# Fitting a nanobody to a nuclear transport factor 2 family protein

How can one binder satisfy charged helix side chains, exposed loop backbone and nonpolar strand residues at once? That is the problem posed by this site on a nuclear transport factor 2 family protein from Streptomycetaceae. Our binder is a nanobody, and each step is compared with the baseline, the best design so far. All structures, and all verdicts on whether binding rises, falls or holds, are computed rather than measured.

Target sequence: MPTEEHMRAAMQKYLDALNALDVVGALALFGQGSTVEDPVGSGVAPAIERLPEMFGQIPDGATFVLDTPIRTSHGNAAAMAFTTRVILDGEPIEVRAVDVMEFDDEGWITHMNAYTGPSDVIRGR

Starting nanobody: QVQLQESGGGLVQPGGSLRLSCAASGSTISNYTNGWYRQPPGKQREWVATIDKRGYTNYADSVKGRFAISRDNAKNTVYLQMNDLKPEDTAVYYCNAWSFISFSWGQGTQVTVSS

Modelled complex:
């Protein structure tokens, strides 16, 4: 069983990898055969394939900042809410998201859901 | 917002070929990562292939060497060339377009591989 401490540290490492555009560091947190749906609604894909695609879409200078402390659970899942700030074509944009990670007994991420709806994209900030 | 419409599905014999098209409107398709997914009868939608904004491609193991994804920016269209088709390739095929801030699905096109 992963500890709360382990899950919190893994979530923080994932956020750090986003800020560093470090796809290798992010993938190191995921178990073999793990999957992602990012965002939820876009379809489930293998993490090994989806994460490089997603990281490759992050604009230079993007920042990912927690909105609240990382939340653990009584089970094998943890969640974080964060805001991404980017400039796209000269326009400042904020994107709000909640990432939820599921862990196996050895502490590897087995699945990630990223919740961002159309109303979570805020232009002009 | 980009709108997507698949076409080119149909009935084909095992070993045959089809080319699916995903025509985009409302935005330029090359601004997106594009993917093909499929939903076999009674199963969940599964990833098939991706082409990113730079043109780099990737494929599910089950289709490597048989399927090829490509994009024609002049026609604002993404393609899936499917060769050496097998009965297990029978599915509704969907394209999508995904960016950091948005995504869209097409409505799907049926591919049936049967004798």
């Amino acid at each position: 069983m992963p500890t709360e401490e382990h899950m919190r540290a893994a979530m923080q490492k994932y956020l750090d990898a986003l800020n560093a555009l470090d796809v290798v560091g992010a993938l190191a947190l995921f178990g073999q055969g793990s999957t992602v749906e990012d965002p939820v609604g876009s379809g489930v894909a293998p993490a090994i394939e989806r994460l490089p695609e997603m990281f490759g879409q992050i604009p230079d200078g993007a920042t990912f900042v927690l909105d609240t402390p990382i939340r653990t659970s009584h089970g094998n899942a943890a969640a974080m809410a964060f805001t991404t700030r980017v400039i796209l074509d000269g326009e400042p944009i904020e994107v709000r998201a909640v990432d939820v990670m599921e862990f196996d007994d050895e502490g590897w991420i087995t699945h990630m859901n990223a919740y961002t709806g159309p109303s979570d994209v805020i232009r002009g900030r | 917002q980009v709108q997507l419409q698949e076409s080119g599905g149909g009935l084909v014999q095992p070993g045959g070929s089809l080319r699916l098209s995903c025509a985009a409107s409302g935005s330029t398709i090359s601004n997106y990562t594009n993917g093909w997914y499929r939903q076999p009868p009674g199963k969940q939608r599964e990833w098939v292939a991706t082409i990113d904004k730079r043109g780099y491609t990737n494929y599910a193991d089950s289709v490597k060497g048989r399927f090829a994804i490509s994009r024609d920016n002049a026609k604002n269209t993404v393609y899936l060339q499917m060769n050496d088709l097998k009965p297990e390739d029978t599915a509704v095929y969907y394209c999508n377009a995904w960016s950091f801030i948005s995504f869209s699905w097409g409505q799907g096109t049926q591919v049936t591989v049967s004798s």

Numbering runs sequentially along each chain and follows no antibody scheme. Mutations are always in the binder.

## 1. What do Ser99→Thr and Ile101→Val do together?

The pair is disfavored by the calculation. In CDR3, position 99 only grazes the target's Gln57 either way. The shorter Val101 keeps the target's Leu88 and Ile93 but loses Val121, while the binder's Phe103 slips off the target's Gly41. Reduced nonpolar contact may be the cost, though neither mutation is tested alone.

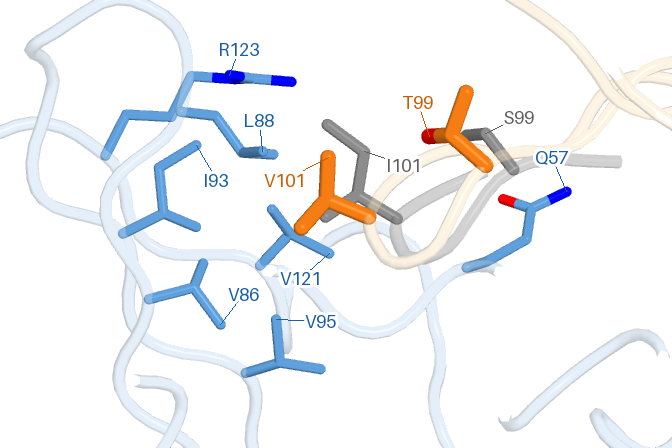
Ile101→Val and Ser99→Thr near the target's Gln57, Leu88, Ile93 and Val121, with old side chains gray, new ones orange and target residues blue. Each close-up shows one of several predicted models, with close polar atoms joined by dashes; the text follows the consensus of the predictions, so the two can differ.

## 2. How does Asn58→Asp fare?

This variant is expected to be a weaker binder. Asn58, in CDR2, rests against the target's Glu49 and hydrogen bonds to it. Aspartate has nearly the same shape, but replaces the amide donor with a negative charge that probably repels the glutamate.

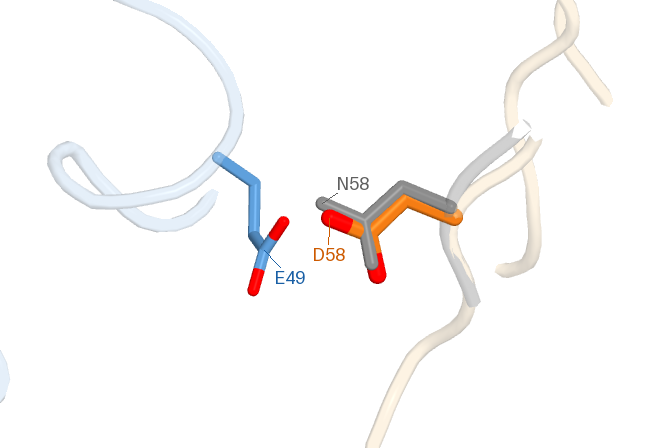
Asn58→Asp beside the target's Glu49.

## 3. What follows from Phe100→Asn?

The mutation is predicted to be severely damaging. Phe100, in CDR3, nestles among the target's Ile58, Pro59, Phe64, Thr84 and Val86, and its backbone hydrogen bonds to Gln57. With asparagine, no reliable complex emerges. A small polar amide is presumably a poor filler for this largely nonpolar pocket.

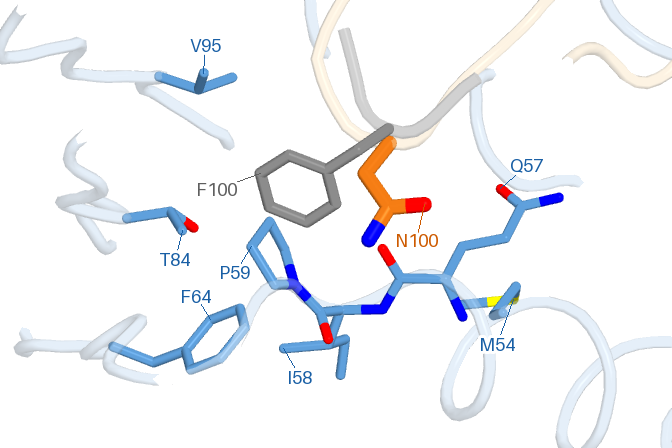
Phe100→Asn among the target's Ile58, Pro59, Phe64 and Thr84.

## 4. What about Asn58→Phe with Asn96→Asp?

The calculation strongly disfavors the pair, and the binder's placement becomes uncertain. Phenylalanine cannot reproduce Asn58's hydrogen bond to the target's Glu49. In CDR3, aspartate lacks the donor that Asn96 may use to engage the backbone of the target's Ser42. Either loss could contribute.

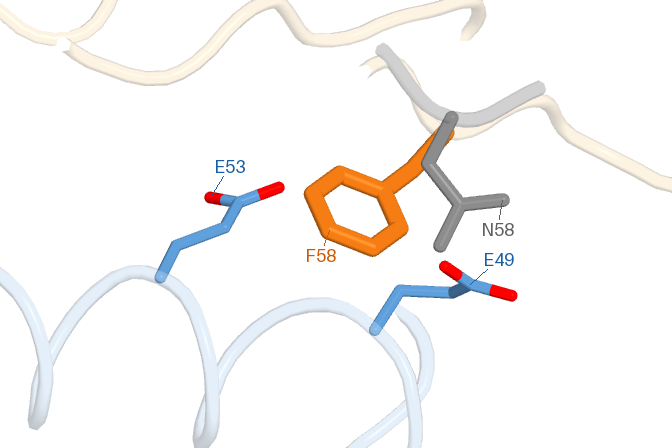
Asn58→Phe near the target's Glu49 and Glu53.

## 5. How do Asn58→Ser and Phe100→His compare with the baseline?

A much weaker binder is expected, with no dependable binding geometry. Serine has less reach toward the target's Glu49, and histidine offers the nonpolar pocket a smaller, more polar ring than phenylalanine. We cannot divide the blame between them.

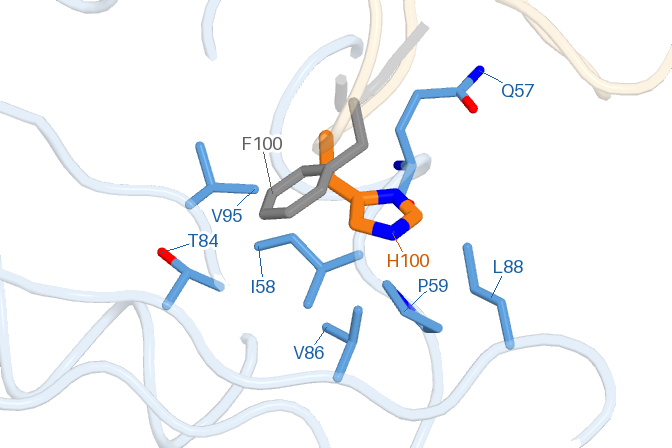
Phe100→His among the target's Ile58, Pro59, Thr84 and Val86.

## 6. What does Thr50→Val change?

It is predicted to be damaging. Thr50, in CDR2, both touches the target's Glu53 and hydrogen bonds to it. Valine, with a methyl in place of the hydroxyl, keeps the touch but loses the bond. Since the shapes are so similar, the hydroxyl appears to be what matters.

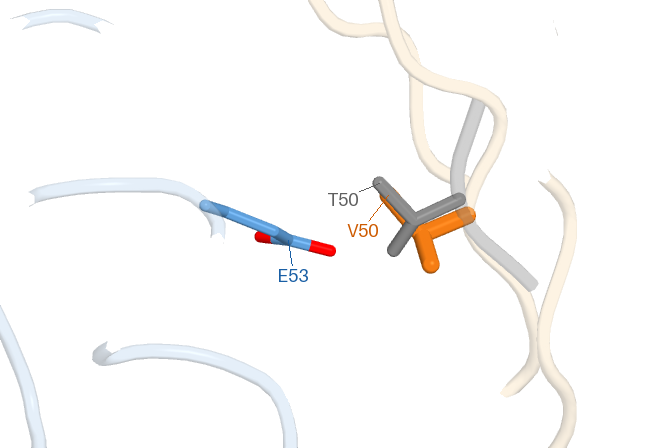
Thr50→Val beside the target's Glu53.

## 7. Where does Phe100→Glu leave us?

The design is heavily disfavored by the calculation, which cannot settle on a complex. Occupying the ring's place by the target's Ile58, Phe64 and Val86 would mean stripping water from a carboxylate with no positive partner, a likely source of the penalty.

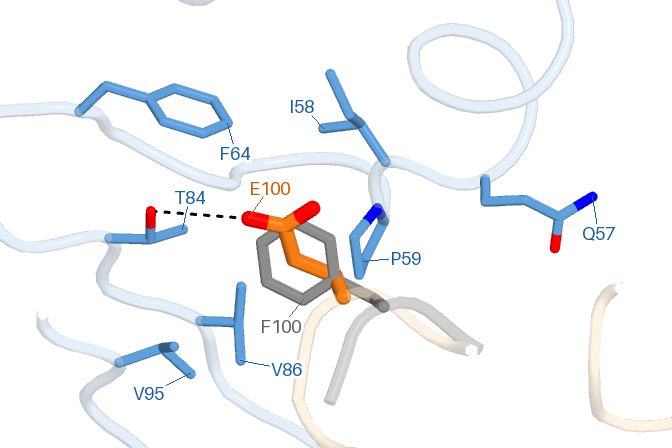
Phe100→Glu among the target's Ile58, Phe64, Thr84 and Val86.

## 8. What is the effect of Thr33→Gln?

We should expect a weaker binder. Thr33, in CDR1, hydrogen bonds to the target's Gln57. Glutamine can form such bonds too, yet it yields no trustworthy model of the complex. Its longer side chain may not fit so close to the target's helix.

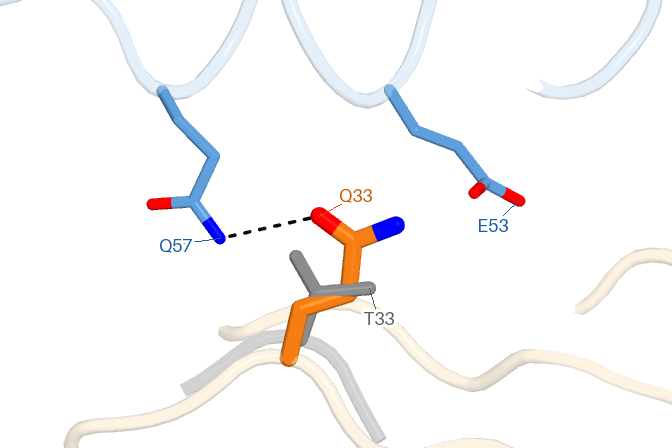
Thr33→Gln near the target's Glu53 and Gln57.

## 9. What does Asn96→Asp do alone?

It is predicted to be damaging, and the binding mode is again unresolved. A carboxylate cannot donate a hydrogen bond to the backbone of the target's Ser42, which may explain this. The penalty is smaller than in step 4, suggesting that Phe58 adds a cost there.

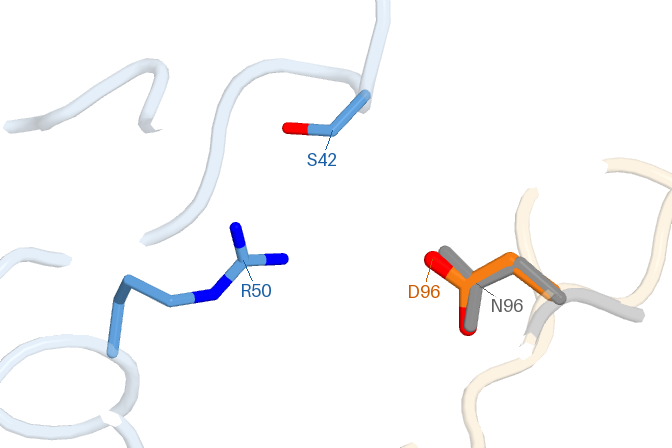
Asn96→Asp near the target's Ser42 and Arg50.

## 10. How is Phe103→Asp received?

The calculation disfavors it sharply. Phe103, in CDR3, lies across the target's loop at Pro39, Gly41 and Ser42. Aspartate gives no convincing docked structure, plausibly because a short, charged group cannot replace a broad surface against this loop.

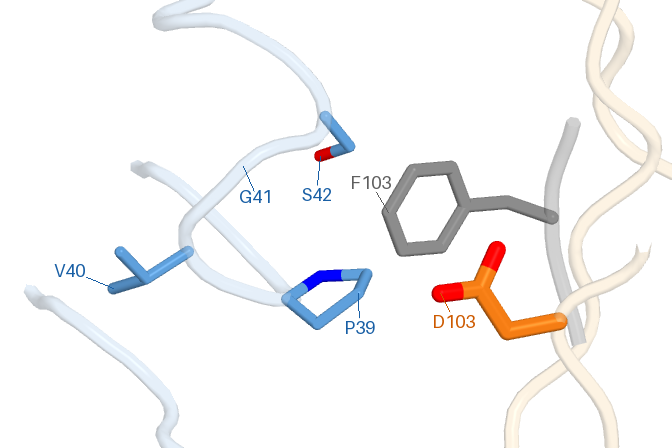
Phe103→Asp beside the target's Pro39, Gly41 and Ser42.

## 11. What happens with Thr33→Lys?

The result is expected to be a far weaker binder, and its orientation is uncertain. A positive charge near the target's Glu53 might look attractive, but lysine replaces the compact threonine that bonds to Gln57. As with glutamine, length is a plausible obstacle.

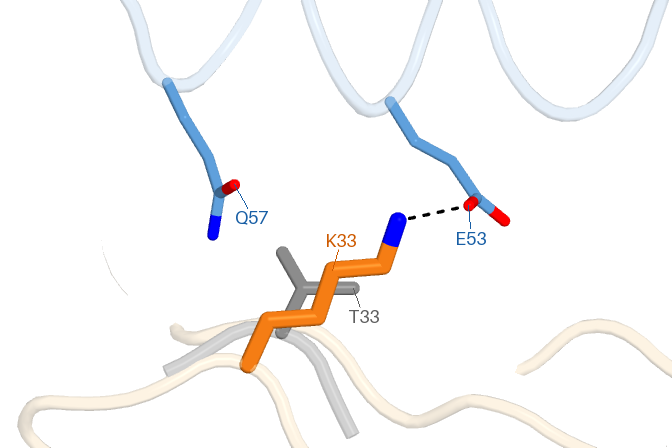
Thr33→Lys near the target's Glu53 and Gln57.

## 12. What comes of pairing Thr33→Ile with Phe103→Tyr?

The combination is disfavored by the calculation. Ile33 contacts the target's Gln57 without a hydrogen bond, and the binder's Phe100 now leans on Gln57 too. Tyr103 keeps the target's Pro39 and Ser42, loses Gly41, and hydrogen bonds to Arg50 and the Asp38 backbone.

Meanwhile, the binder's Asn58 loses its bond to the target's Glu49, and Ile101 parts from the target's Val121. New hydrogen bonds do not guarantee a net gain, although we cannot tell which mutation is responsible.

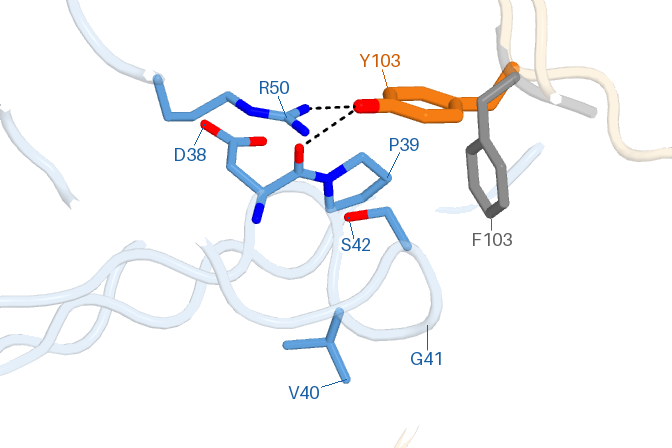
Phe103→Tyr near the target's Asp38, Pro39, Ser42 and Arg50.

## 13. And Phe100→Tyr?

This is predicted to be very damaging, leaving no credible bound arrangement. Tyrosine keeps the ring and adds only a hydroxyl. The pocket by the target's Phe64, Thr84 and Val86 seems to lack room or a partner for it, consistent with its rejection of asparagine and glutamate.

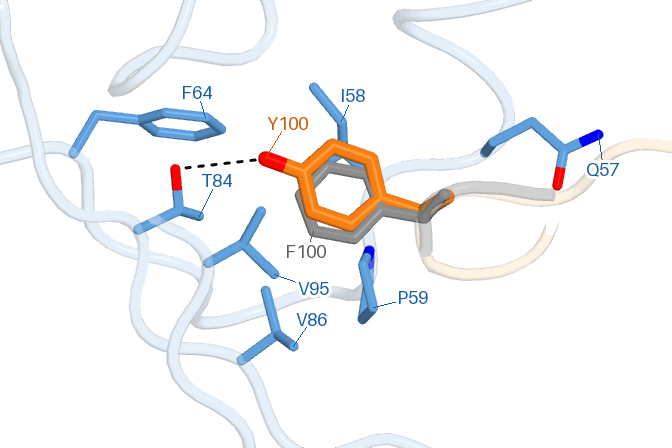
Phe100→Tyr among the target's Ile58, Phe64, Thr84 and Val86.

## 14. What should we make of Tyr32→Ser?

The mutation is predicted to be tolerated, with about the same standing as the baseline, which stays unchanged. Either residue at this CDR1 position merely brushes the target's Gln57, so the ring seems dispensable. Elsewhere, the binder's Lys53 gains a hydrogen bond to the backbone of the target's Gly56.

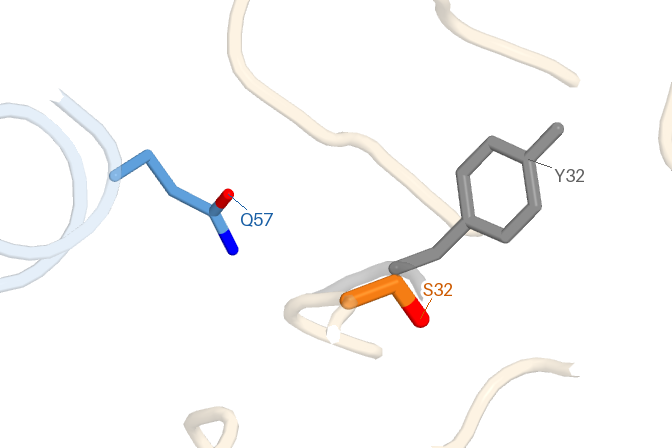
Tyr32→Ser near the target's Gln57.

## 15. What about Tyr32→Lys?

The calculation favors it, and it becomes the baseline. Lys32 still hardly meets the target's Gln57. The binder's framework Tyr37 gains a hydrogen bond to the backbone of the target's Gly43, while Phe103 loses contact with the target's Gly41. These remote shifts do not clearly explain the gain.

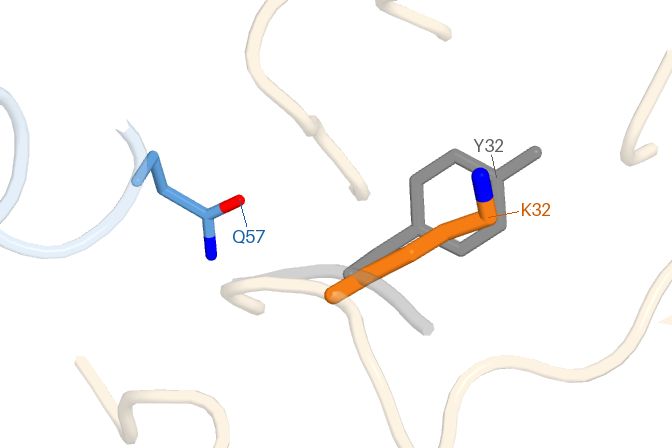
Tyr32→Lys near the target's Gln57.

## 16. How do Ile101→Tyr and Phe103→Leu fare together?

A weaker binder is expected. Tyr101 keeps the target's Leu88 and Val121 but loses Ile93. Leu103 touches the target's Ser42, as phenylalanine does, and also Gly41. The binder's Tyr37 moves its backbone hydrogen bond from the target's Gly43 to Ser42. As in step 1, poorer coverage of the nonpolar patch may matter, but the mutations are not separated.

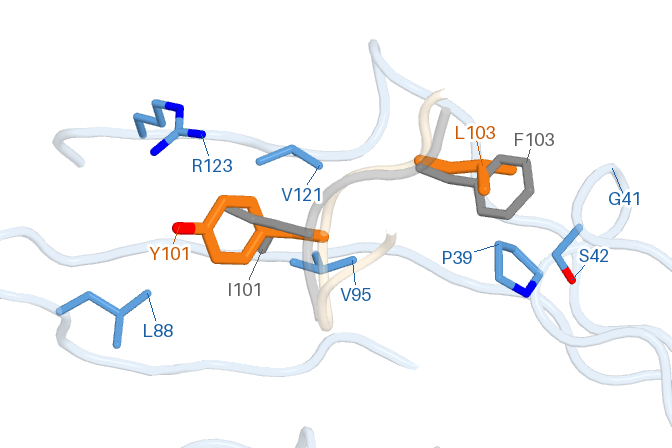
Ile101→Tyr and Phe103→Leu near the target's Gly41, Ser42, Leu88 and Val121.

## 17. What does Thr33→Val do?

It is predicted to be highly advantageous and joins Lys32 in the baseline. Valine gives up the hydrogen bond to the target's Gln57 but fits against both Glu53 and Gln57. The backbone of the binder's Asn31 now bonds to Gln57.

Compact, branched shape thus seems to matter more here than a hydroxyl. The same swap is disfavored in step 6, where no replacement hydrogen bond appears.

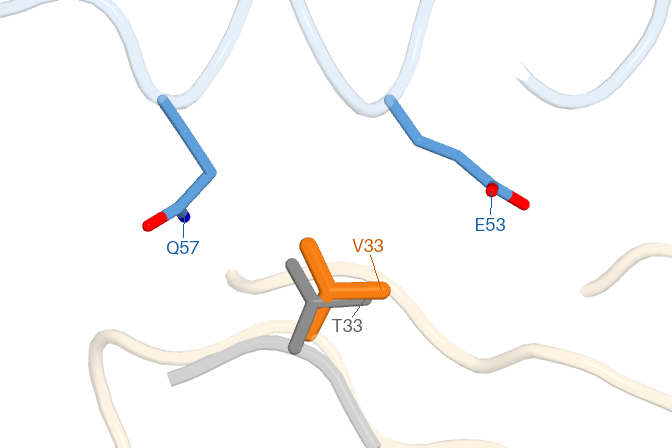
Thr33→Val beside the target's Glu53 and Gln57.

## 18. What results from Ser99→Gly with Ser102→Gly?

The design is expected to be a stronger binder, and both mutations are kept. Before and after, position 99 only skims the target's Gln57 and position 102 has no lasting target contact.

Their CDR3 neighbors gain instead: Asn96 recovers its bond to the target's Ser42 backbone, Ile101 reaches the target's Val95, and Phe103 returns to the target's Pro39. Glycine's backbone freedom may let the loop settle more closely, though neither mutation can be credited alone.

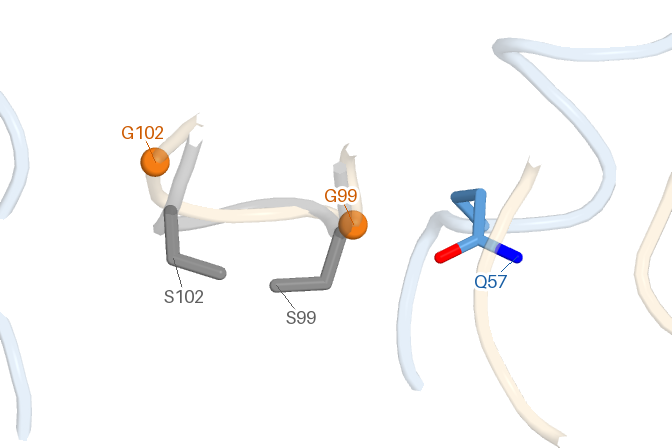
Ser99→Gly and Ser102→Gly, shown with the target's Gln57.

## What does this target want from a binder?

The best design carries Tyr32→Lys, Thr33→Val, Ser99→Gly and Ser102→Gly. It is expected to be a much stronger binder than the starting nanobody, and its interface is modelled with confidence.

Final nanobody: QVQLQESGGGLVQPGGSLRLSCAASGSTISNKVNGWYRQPPGKQREWVATIDKRGYTNYADSVKGRFAISRDNAKNTVYLQMNDLKPEDTAVYYCNAWGFIGFSWGQGTQVTVSS

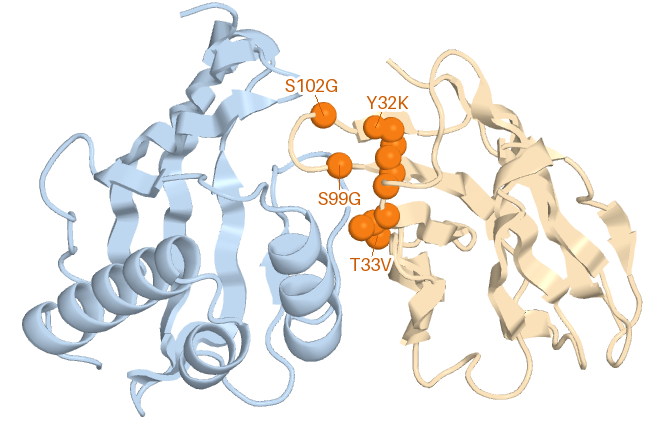
The final complex, with the target pale blue, the binder pale orange and side chains that differ from the start as orange spheres.

At the target's nonpolar pocket and strands, the predictions favor phenylalanine at binder position 100 and isoleucine at 101. Along the target's helical face, they favor compact valine at 33, a hydroxyl at 50 and a neutral amide at 58, which in the final model bonds to the target's Glu53. Against the target's loop, they favor Asn96 and Phe103.

The binder's Tyr37, Trp47, Trp98 and Trp105 also carry the modelled interface, but are never varied. At its margins, lysine at 32 and paired glycines at 99 and 102 are favored, apparently through indirect effects.

The predictions argue against polar or charged groups at 100, even a tyrosine hydroxyl, against long side chains at 33, and against negative charge at 58, 96 or 103.